# A nanobody against a Flavobacteriales four-helix bundle

The surface this nanobody covers on its target, a four-helix bundle protein from Flavobacteriales, is made of two helical stretches and their adjoining loops. Leucines and aromatic residues lie there among polar and charged side chains. All structures and outcomes here are computed, with binding judged from predicted complexes and never measured.

Target sequence: MGLVYDLNLWKEAHQLVLEVYKTVDKFPKSEIFALSSQMKRCAVSVTANIVEGYKKQTKAHQIHFYNISDTSLEELKYYFILSKDLNYITEEEYKILISKSEEVGKMITGYIKHIKSK

Starting nanobody: EVQLVESGGGLVQPGGSLRLSCVGSGRDFSKYMLGWYRQAPGQEPEFLARIYPKGPKLYADSVKGRFTISRDLAKSTVYLQMDYLKPEDTAVYYCNAVKPGTDEAAWGQGTQVTVSS

The two are predicted to dock like this:
């Protein structure tokens, strides 16, 4: 029963990825290989590193990948700030994206804490 | 409308540094998104860095921490400081300027950077 795809963490991170892809679709063409590309790669990194961490055999390896996921999430939050400042997203869209990112961040931190307590 | 000329390329040893310059003529450089790309023979162009009109910077993962974009608006110049160069950085380097809200882009002719021992 321990499929990573059943985790609330994975489900929320995956939804964040889908939302980023939808959001950047509306960005100017000049960003296709710049900001749009960086945001998509960064968002995918959040979820991909959760999957990697979940499958690792040792606490140290699990924490390592969850830390990479958390770092990618912080980078993604910066891109949301930048997107808002460039007027590519509205203040309301920004608030939604940040809120979803904070929820994922809390879950990552909780997983790391749980692993350390075992 | 804006014309761009790159300079500062050359031959450098691995681990070395180079500073590329891109001088613009014409319109107010402060209104443009300014960026650097590179292309090695037989490969697709690769985005490296961008500085937006209000000052924010964006870097590709491949160069983050090693390359720094900056500008001098009074001189209508954008720079790319490249540190700890690797043979994989060998390419023709291009600057561009993009007017926000348009598909308009101006490109320079490129400057060769070769990293070899």
């Amino acid at each position: 029963m321990g499929l990573v795809y059943d985790l609330n963490l994975w489900k929320e991170a995956h939804q964040l990825v889908l939302e980023v892809y939808k959001t950047v679709d509306k960005f100017p063409k000049s960003e296709i290989f710049a900001l749009s590309s960086q945001m998509k790669r960064c968002a995918v990194s959040v979820t991909a590193n959760i999957v990697e961490g979940y499958k690792k055999q040792t606490k140290a390896h699990q924490i390592h990948f969850y830390n990479i996921s958390d770092t990618s999430l912080e980078e993604l939050k910066y891109y949301f700030i930048l997107s808002k400042d460039l007027n590519y997203i509205t203040e309301e869209e920004y608030k939604i994206l940040i809120s979803k990112s904070e929820e994922v961040g809390k879950m990552i931190t909780g997983y790391i804490k749980h692993i350390k307590s075992k | 409308e804006v014309q761009l000329v790159e300079s500062g390329g050359g031959l450098v040893q691995p681990g070395g540094s180079l500073r590329l310059s891109c001088v613009g003529s014409g319109r107010d450089f402060s209104k443009y998104m300014l960026g650097w790309y590179r292309q090695a023979p037989g490969q697709e162009p690769e985005f490296l860095a961008r500085i937006y009109p209000k000052g924010p910077k964006l870097y590709a993962d491949s160069v983050k921490g090693r390359f720094t974009i900056s500008r001098d608006l009074a001189k209508s110049t954008v720079y790319l400081q490249m540190d700890y160069l690797k043979p994989e950085d060998t390419a023709v380097y291009y600057c561009n300027a993009v007017k926000p809200g348009t598909d308009e882009a101006a490109w320079g002719q490129g400057t060769q950077v070769t990293v070899s021992s």

Numbering runs sequentially along each chain, without an antibody scheme. At the start, the binder's CDR2 lies across target Glu31, Leu35 and Leu82, while its CDR3 reaches target Lys29. Each trial is compared with the reference, the best design so far.

## Trial 1: L58I

Binder Leu58, in CDR2, packs against target Ala34, Leu35, Gln38 and Tyr79. Predicted binding with L58I holds, and the reference stays. Isoleucine touches only Ala34 and Leu35, but apparently supplies enough hydrophobic surface for this patch.

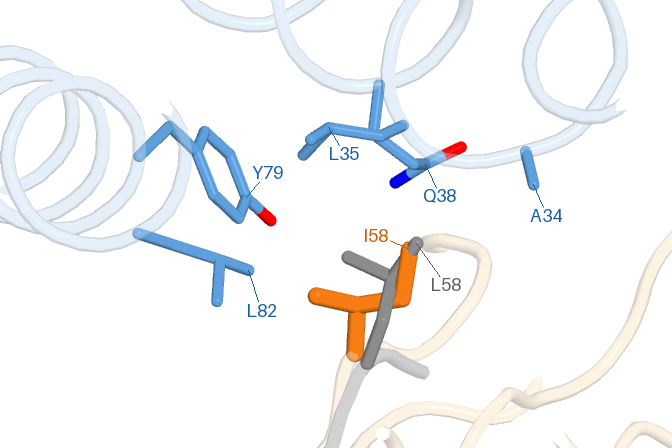
L58I beside target Ala34, Leu35, Gln38, Tyr79 and Leu82, with the old side chain gray, the new one orange and target residues blue. The close-ups each come from a single predicted structure, whose polar contacts are dashed; the discussion ignores those that don't recur across predictions.

## Trial 2: P56A

Binder Pro56, also in CDR2, rests on target Leu82. Carrying P56A, the binder is predicted to bind about as before, so the mutation is set aside. Alanine only grazes target Tyr78 and Leu82, suggesting that the proline's packing contributes little.

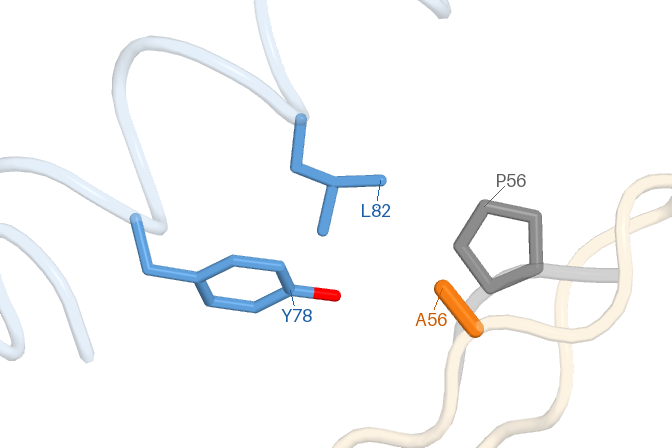
P56A with target Tyr78 and Leu82.

## Trial 3: Y52D

Binder Tyr52, in CDR2, hydrogen-bonds to target Glu31 and packs against Glu31 and Leu86. If we introduce Y52D, we see much looser predicted binding, and the reference stands. No reliable pose emerges. Aspartate probably fails twice over, removing the ring and bringing negative charge toward a glutamate.

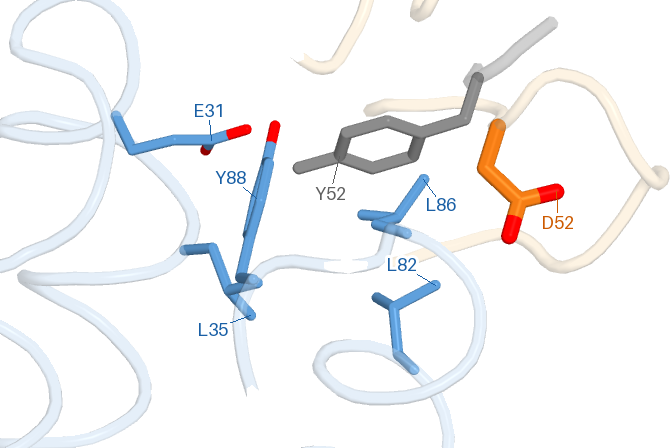
Y52D with target Glu31, Leu35, Leu82, Leu86 and Tyr88.

## Trial 4: R50Q+K57T+T102E

In CDR2, binder Arg50 forms a salt bridge with target Glu31 and a hydrogen bond to the Ser30 backbone, while the Lys57 backbone bonds to target Tyr78. Binder Thr102, in CDR3, has no stable contact. The predicted effect of R50Q+K57T+T102E is favorable, and this becomes the reference.

Gln50 hydrogen-bonds to Glu31, Thr57 only brushes Tyr78, and the Glu102 backbone bonds to Ser30. Elsewhere, binder Met33 now packs on Glu31, Val98 packs on Ser30, and Asp103 bonds to the target Lys29 backbone. Better seating of CDR3 may explain the gain, though this trial cannot assign it to one mutation.

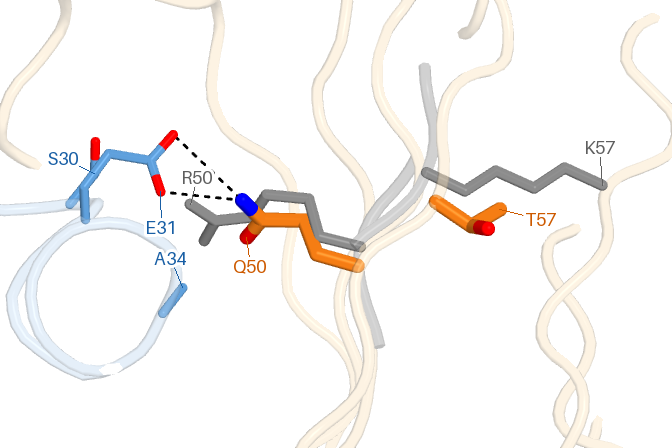
R50Q and K57T with target Ser30, Glu31 and Ala34.

## Trial 5: T57K

Binder Thr57 lightly touches target Tyr78, and T57K restores the original lysine. This variant keeps its predicted affinity, and we stay with threonine. Lys57 finds no lasting contact. The previous gain therefore probably comes from R50Q, T102E or both.

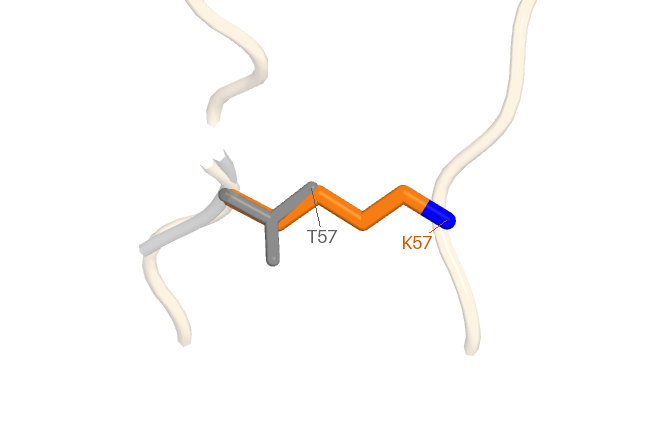
T57K, with no target residue near enough to draw.

## Trial 6: V98F

Binder Val98, in CDR3, packs against target Ser30. Predicted binding with V98F worsens sharply, and valine is kept. Phenylalanine still touches Ser30, but binder Met33 loses target Glu31, and the hydrogen bonds from Glu102 to Ser30 and Asp103 to Lys29 disappear. In these surroundings, the ring seems to displace its neighbors.

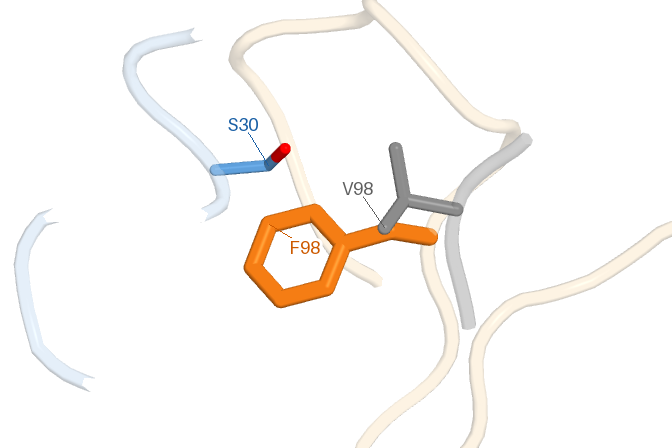
V98F with target Ser30.

## Trial 7: Y59S+V98Y+P100W

Binder Tyr59, in CDR2, bonds through its backbone to target Gln38. In CDR3, Val98 touches target Ser30 and Pro100 touches Leu86. With Y59S+V98Y+P100W, the binder is predicted to bind less readily, so the reference is unchanged.

Ser59 keeps the backbone bond, Tyr98 stays on Ser30, and Trp100 packs on target Tyr88 instead of Leu86. The same neighboring contacts vanish as with V98F, which points to bulk at position 98 without clearing the other two mutations.

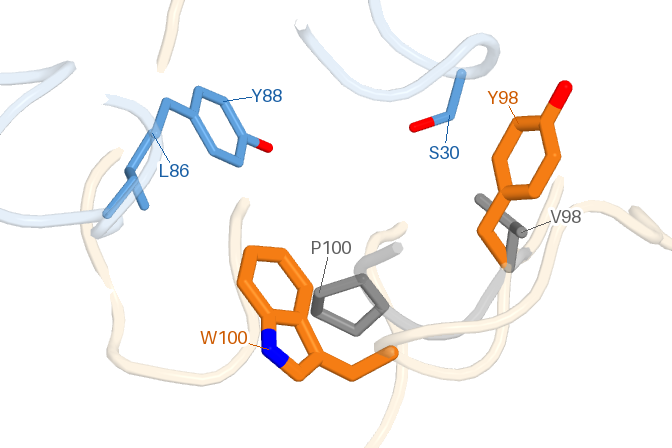
P100W and V98Y with target Ser30, Leu86 and Tyr88, the old binder superposed on the new pose.

## Trial 8: Y52L+L58I+Y59W

Binder Tyr52 bonds to target Glu31 and packs on Glu31, Leu82 and Leu86. Leu58 covers the patch around target Leu35, and the Tyr59 backbone bonds to Gln38. Introducing Y52L+L58I+Y59W gives far looser predicted binding, and none is carried forward. The complex cannot be placed with confidence. Losing the ring and hydroxyl of Tyr52 is a plausible cause, although the mutations are not separated.

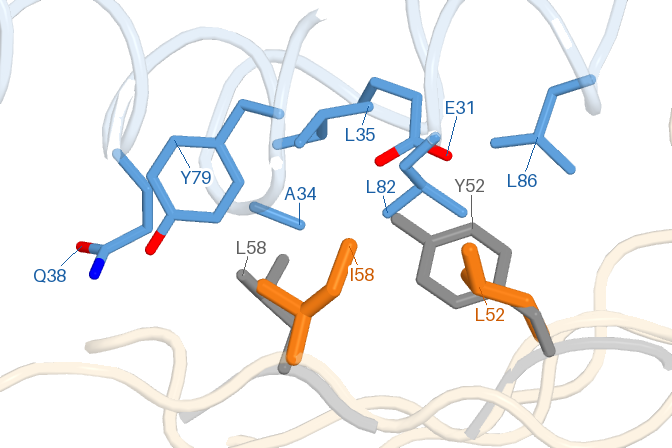
L58I and Y52L overlaid on the earlier pose, with target Glu31, Ala34, Leu35, Gln38, Tyr79, Leu82 and Leu86.

## Trial 9: L58I

Binder Leu58 still contacts target Ala34, Leu35, Gln38 and Tyr79, now in a design carrying R50Q+K57T+T102E. The computed effect of L58I is favorable, making it the new reference.

Ile58 keeps all but the Gln38 contact, and the binder's Thr57 backbone gains a hydrogen bond to target Tyr78. The β-branched side chain may settle this strand against the helix. Since the same swap is neutral in trial 1, its benefit appears to depend on the other mutations.

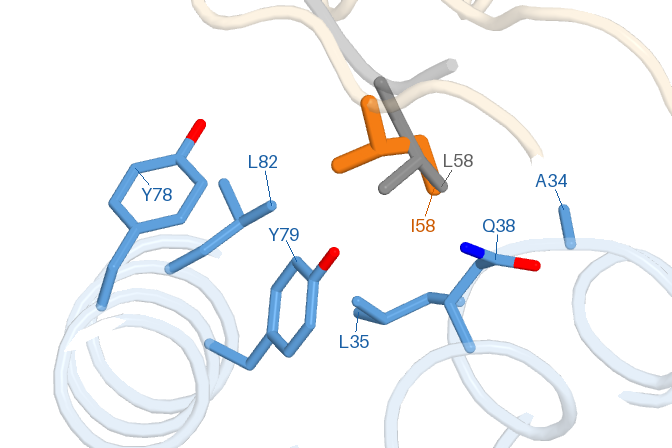
L58I with target Ala34, Leu35, Gln38, Tyr78, Tyr79 and Leu82.

## Trial 10: M33A

Binder Met33, in CDR1, packs against target Glu31. The M33A variant gains predicted affinity and becomes the reference. Alanine makes no stable contact, but the backbone of binder Gly101 now bonds to target Tyr88. Removing the long side chain may give CDR3 room to settle.

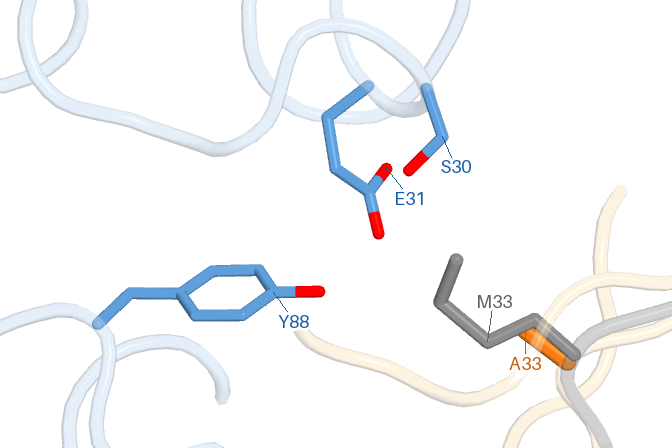
M33A with target Ser30, Glu31 and Tyr88.

## Trial 11: Y52E+Y59L+D103W

Binder Tyr52 engages target Glu31, Leu82 and Leu86, and the Tyr59 backbone holds Gln38. Binder Asp103 packs on target Lys29, bonds to its backbone, and shares a backbone-to-backbone bond with Ser30. Predicted binding with Y52E+Y59L+D103W worsens greatly, and the reference remains.

There is no dependable pose to inspect. Glu52 could repel Glu31, and Trp103 could disturb the CDR3 hydrogen bonds, but we cannot apportion the loss.

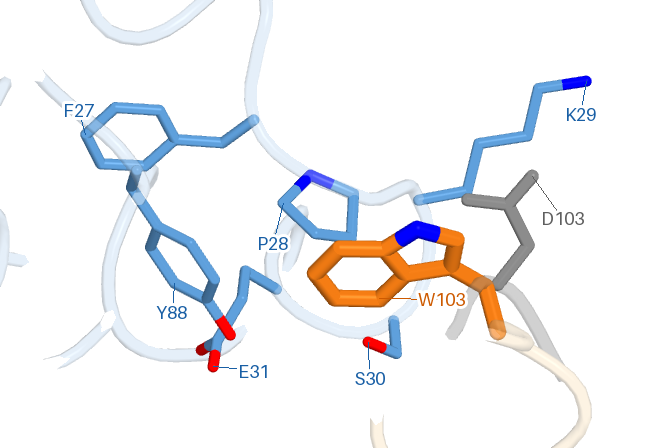
D103W overlaid on the earlier pose, with target Phe27, Pro28, Lys29, Ser30, Glu31 and Tyr88.

## Trial 12: I58K

Binder Ile58 sits against target Ala34, Leu35 and Tyr79. Given I58K, the binder is expected to bind far less readily, and isoleucine stays. The prediction yields no convincing pose. Burying a charge in this hydrophobic patch is probably costly, consistent with both leucine and isoleucine being accepted.

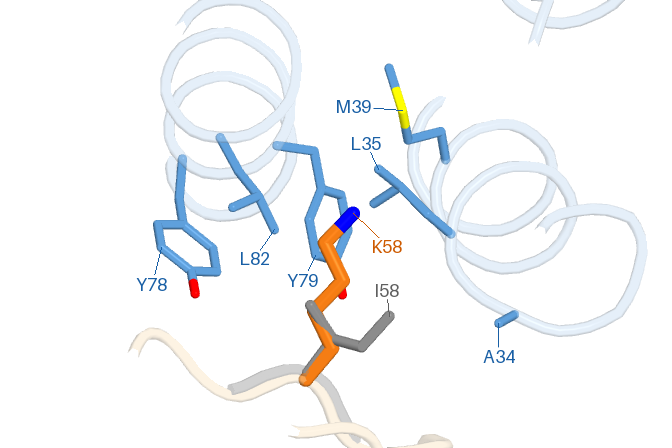
I58K overlaid on the earlier pose, with target Ala34, Leu35, Met39, Tyr78, Tyr79 and Leu82.

## Trial 13: V98F

Binder Val98 still packs on target Ser30, and the reference now includes L58I and M33A. If we introduce V98F here, we see steady predicted binding, so valine is retained.

Phe98 touches both Ser30 and Glu31 without costing neighboring contacts, unlike in trial 6. It may use space vacated by binder Met33, which also touched Glu31, though the two backgrounds differ at position 58 too.

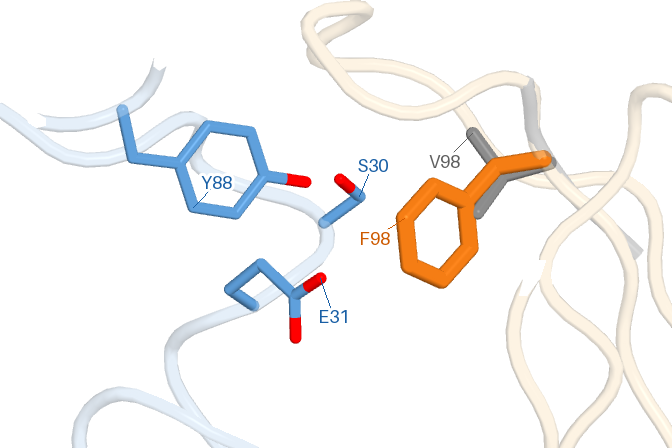
V98F with target Ser30, Glu31 and Tyr88.

## Trial 14: Y52D

Binder Tyr52 keeps its hydrogen bond to target Glu31 and its packing on Glu31, Leu82 and Leu86. The predicted effect of Y52D is strongly unfavorable, and it is discarded. Again no reliable pose forms. The intervening gains evidently cannot offset a short, acidic side chain here.

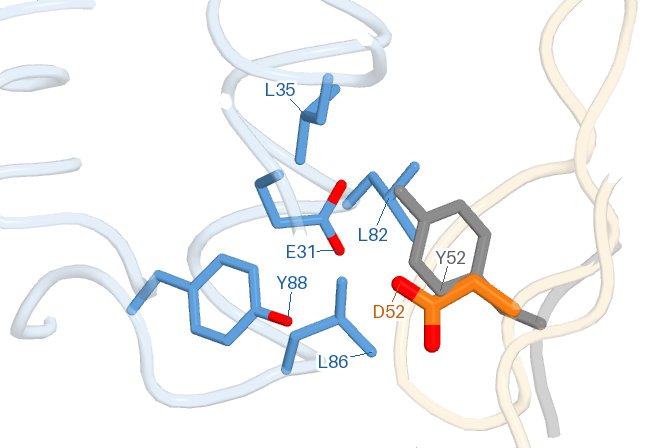
Y52D overlaid on the earlier pose, with target Glu31, Leu35, Leu82, Leu86 and Tyr88.

## Trial 15: D28T

Binder Asp28, in CDR1, has no persistent contact with the target. The D28T variant keeps its predicted affinity and is not adopted. Threonine makes no stable contact either, so this position probably lies outside the interface.

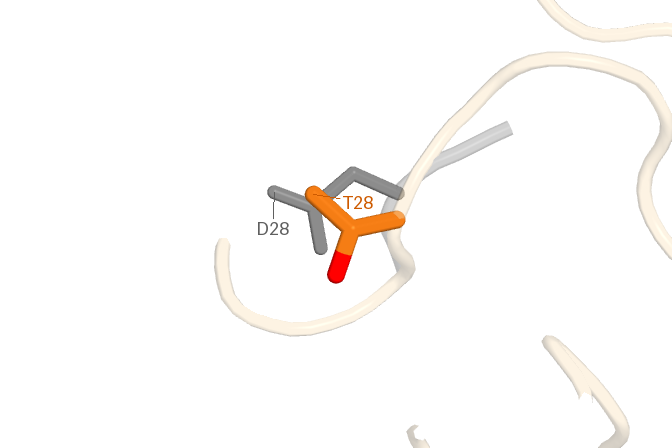
D28T, with no target residue within drawing range.

## Trial 16: Y52H

Binder Tyr52 spans target Glu31, Leu82 and Leu86. Predicted binding with Y52H worsens severely, leaving the reference in place. No trustworthy pose is found. Histidine is aromatic and can donate a hydrogen bond, but is probably too short and polar to serve both the glutamate and the leucines.

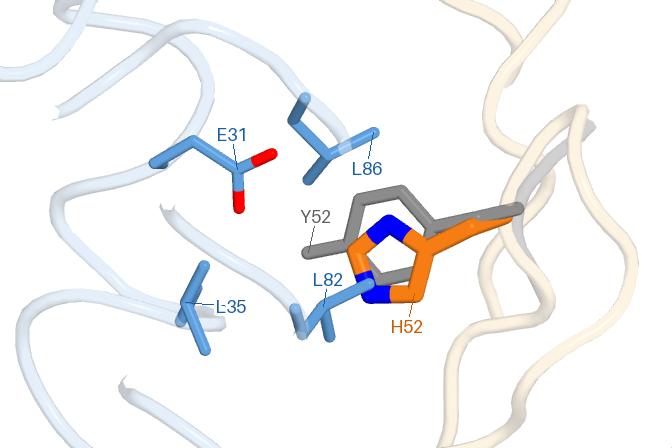
Y52H overlaid on the earlier pose, with target Glu31, Leu35, Leu82 and Leu86.

## The final design and what this target wants

The best design comes from trial 10 and carries M33A+R50Q+K57T+L58I+T102E. Its interface is confidently modelled, and its predicted binding is far better than that of the starting nanobody.

Final sequence: EVQLVESGGGLVQPGGSLRLSCVGSGRDFSKYALGWYRQAPGQEPEFLAQIYPKGPTIYADSVKGRFTISRDLAKSTVYLQMDYLKPEDTAVYYCNAVKPGEDEAAWGQGTQVTVSS

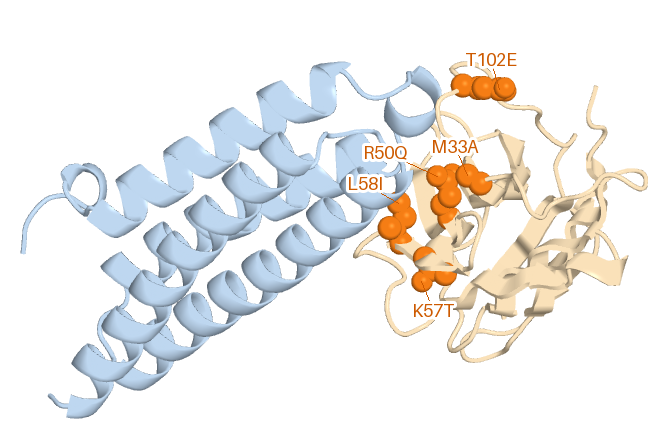
The whole final complex, with the target pale blue, the binder pale orange and side chains that differ from the start as orange spheres.

The predictions favor two CDR2 anchors. One is tyrosine at binder position 52, bonding to target Glu31 while covering Leu82 and Leu86. The other is an aliphatic residue at 58, isoleucine in the final setting, against target Ala34, Leu35 and Tyr79.

Around these, the preferred design bonds binder Gln50 to target Glu31 and relies heavily on backbone hydrogen bonds. Binder Thr57 and Tyr59 reach target Tyr78 and Gln38, while Gly101, Glu102 and Asp103 reach Tyr88, Ser30 and Lys29. In the framework, binder Phe47 packs on target Phe33, Ala34 and Gln38, and Lys64 pairs with target Glu75 despite nearby binder Asp61. No trial tests those framework residues.

The predictions also favor a small residue at binder position 33, and tolerate the single swaps tried at 28, 56 and 57. They argue against replacing Tyr52, placing lysine at 58, or putting a large ring at 98 while Met33 remains.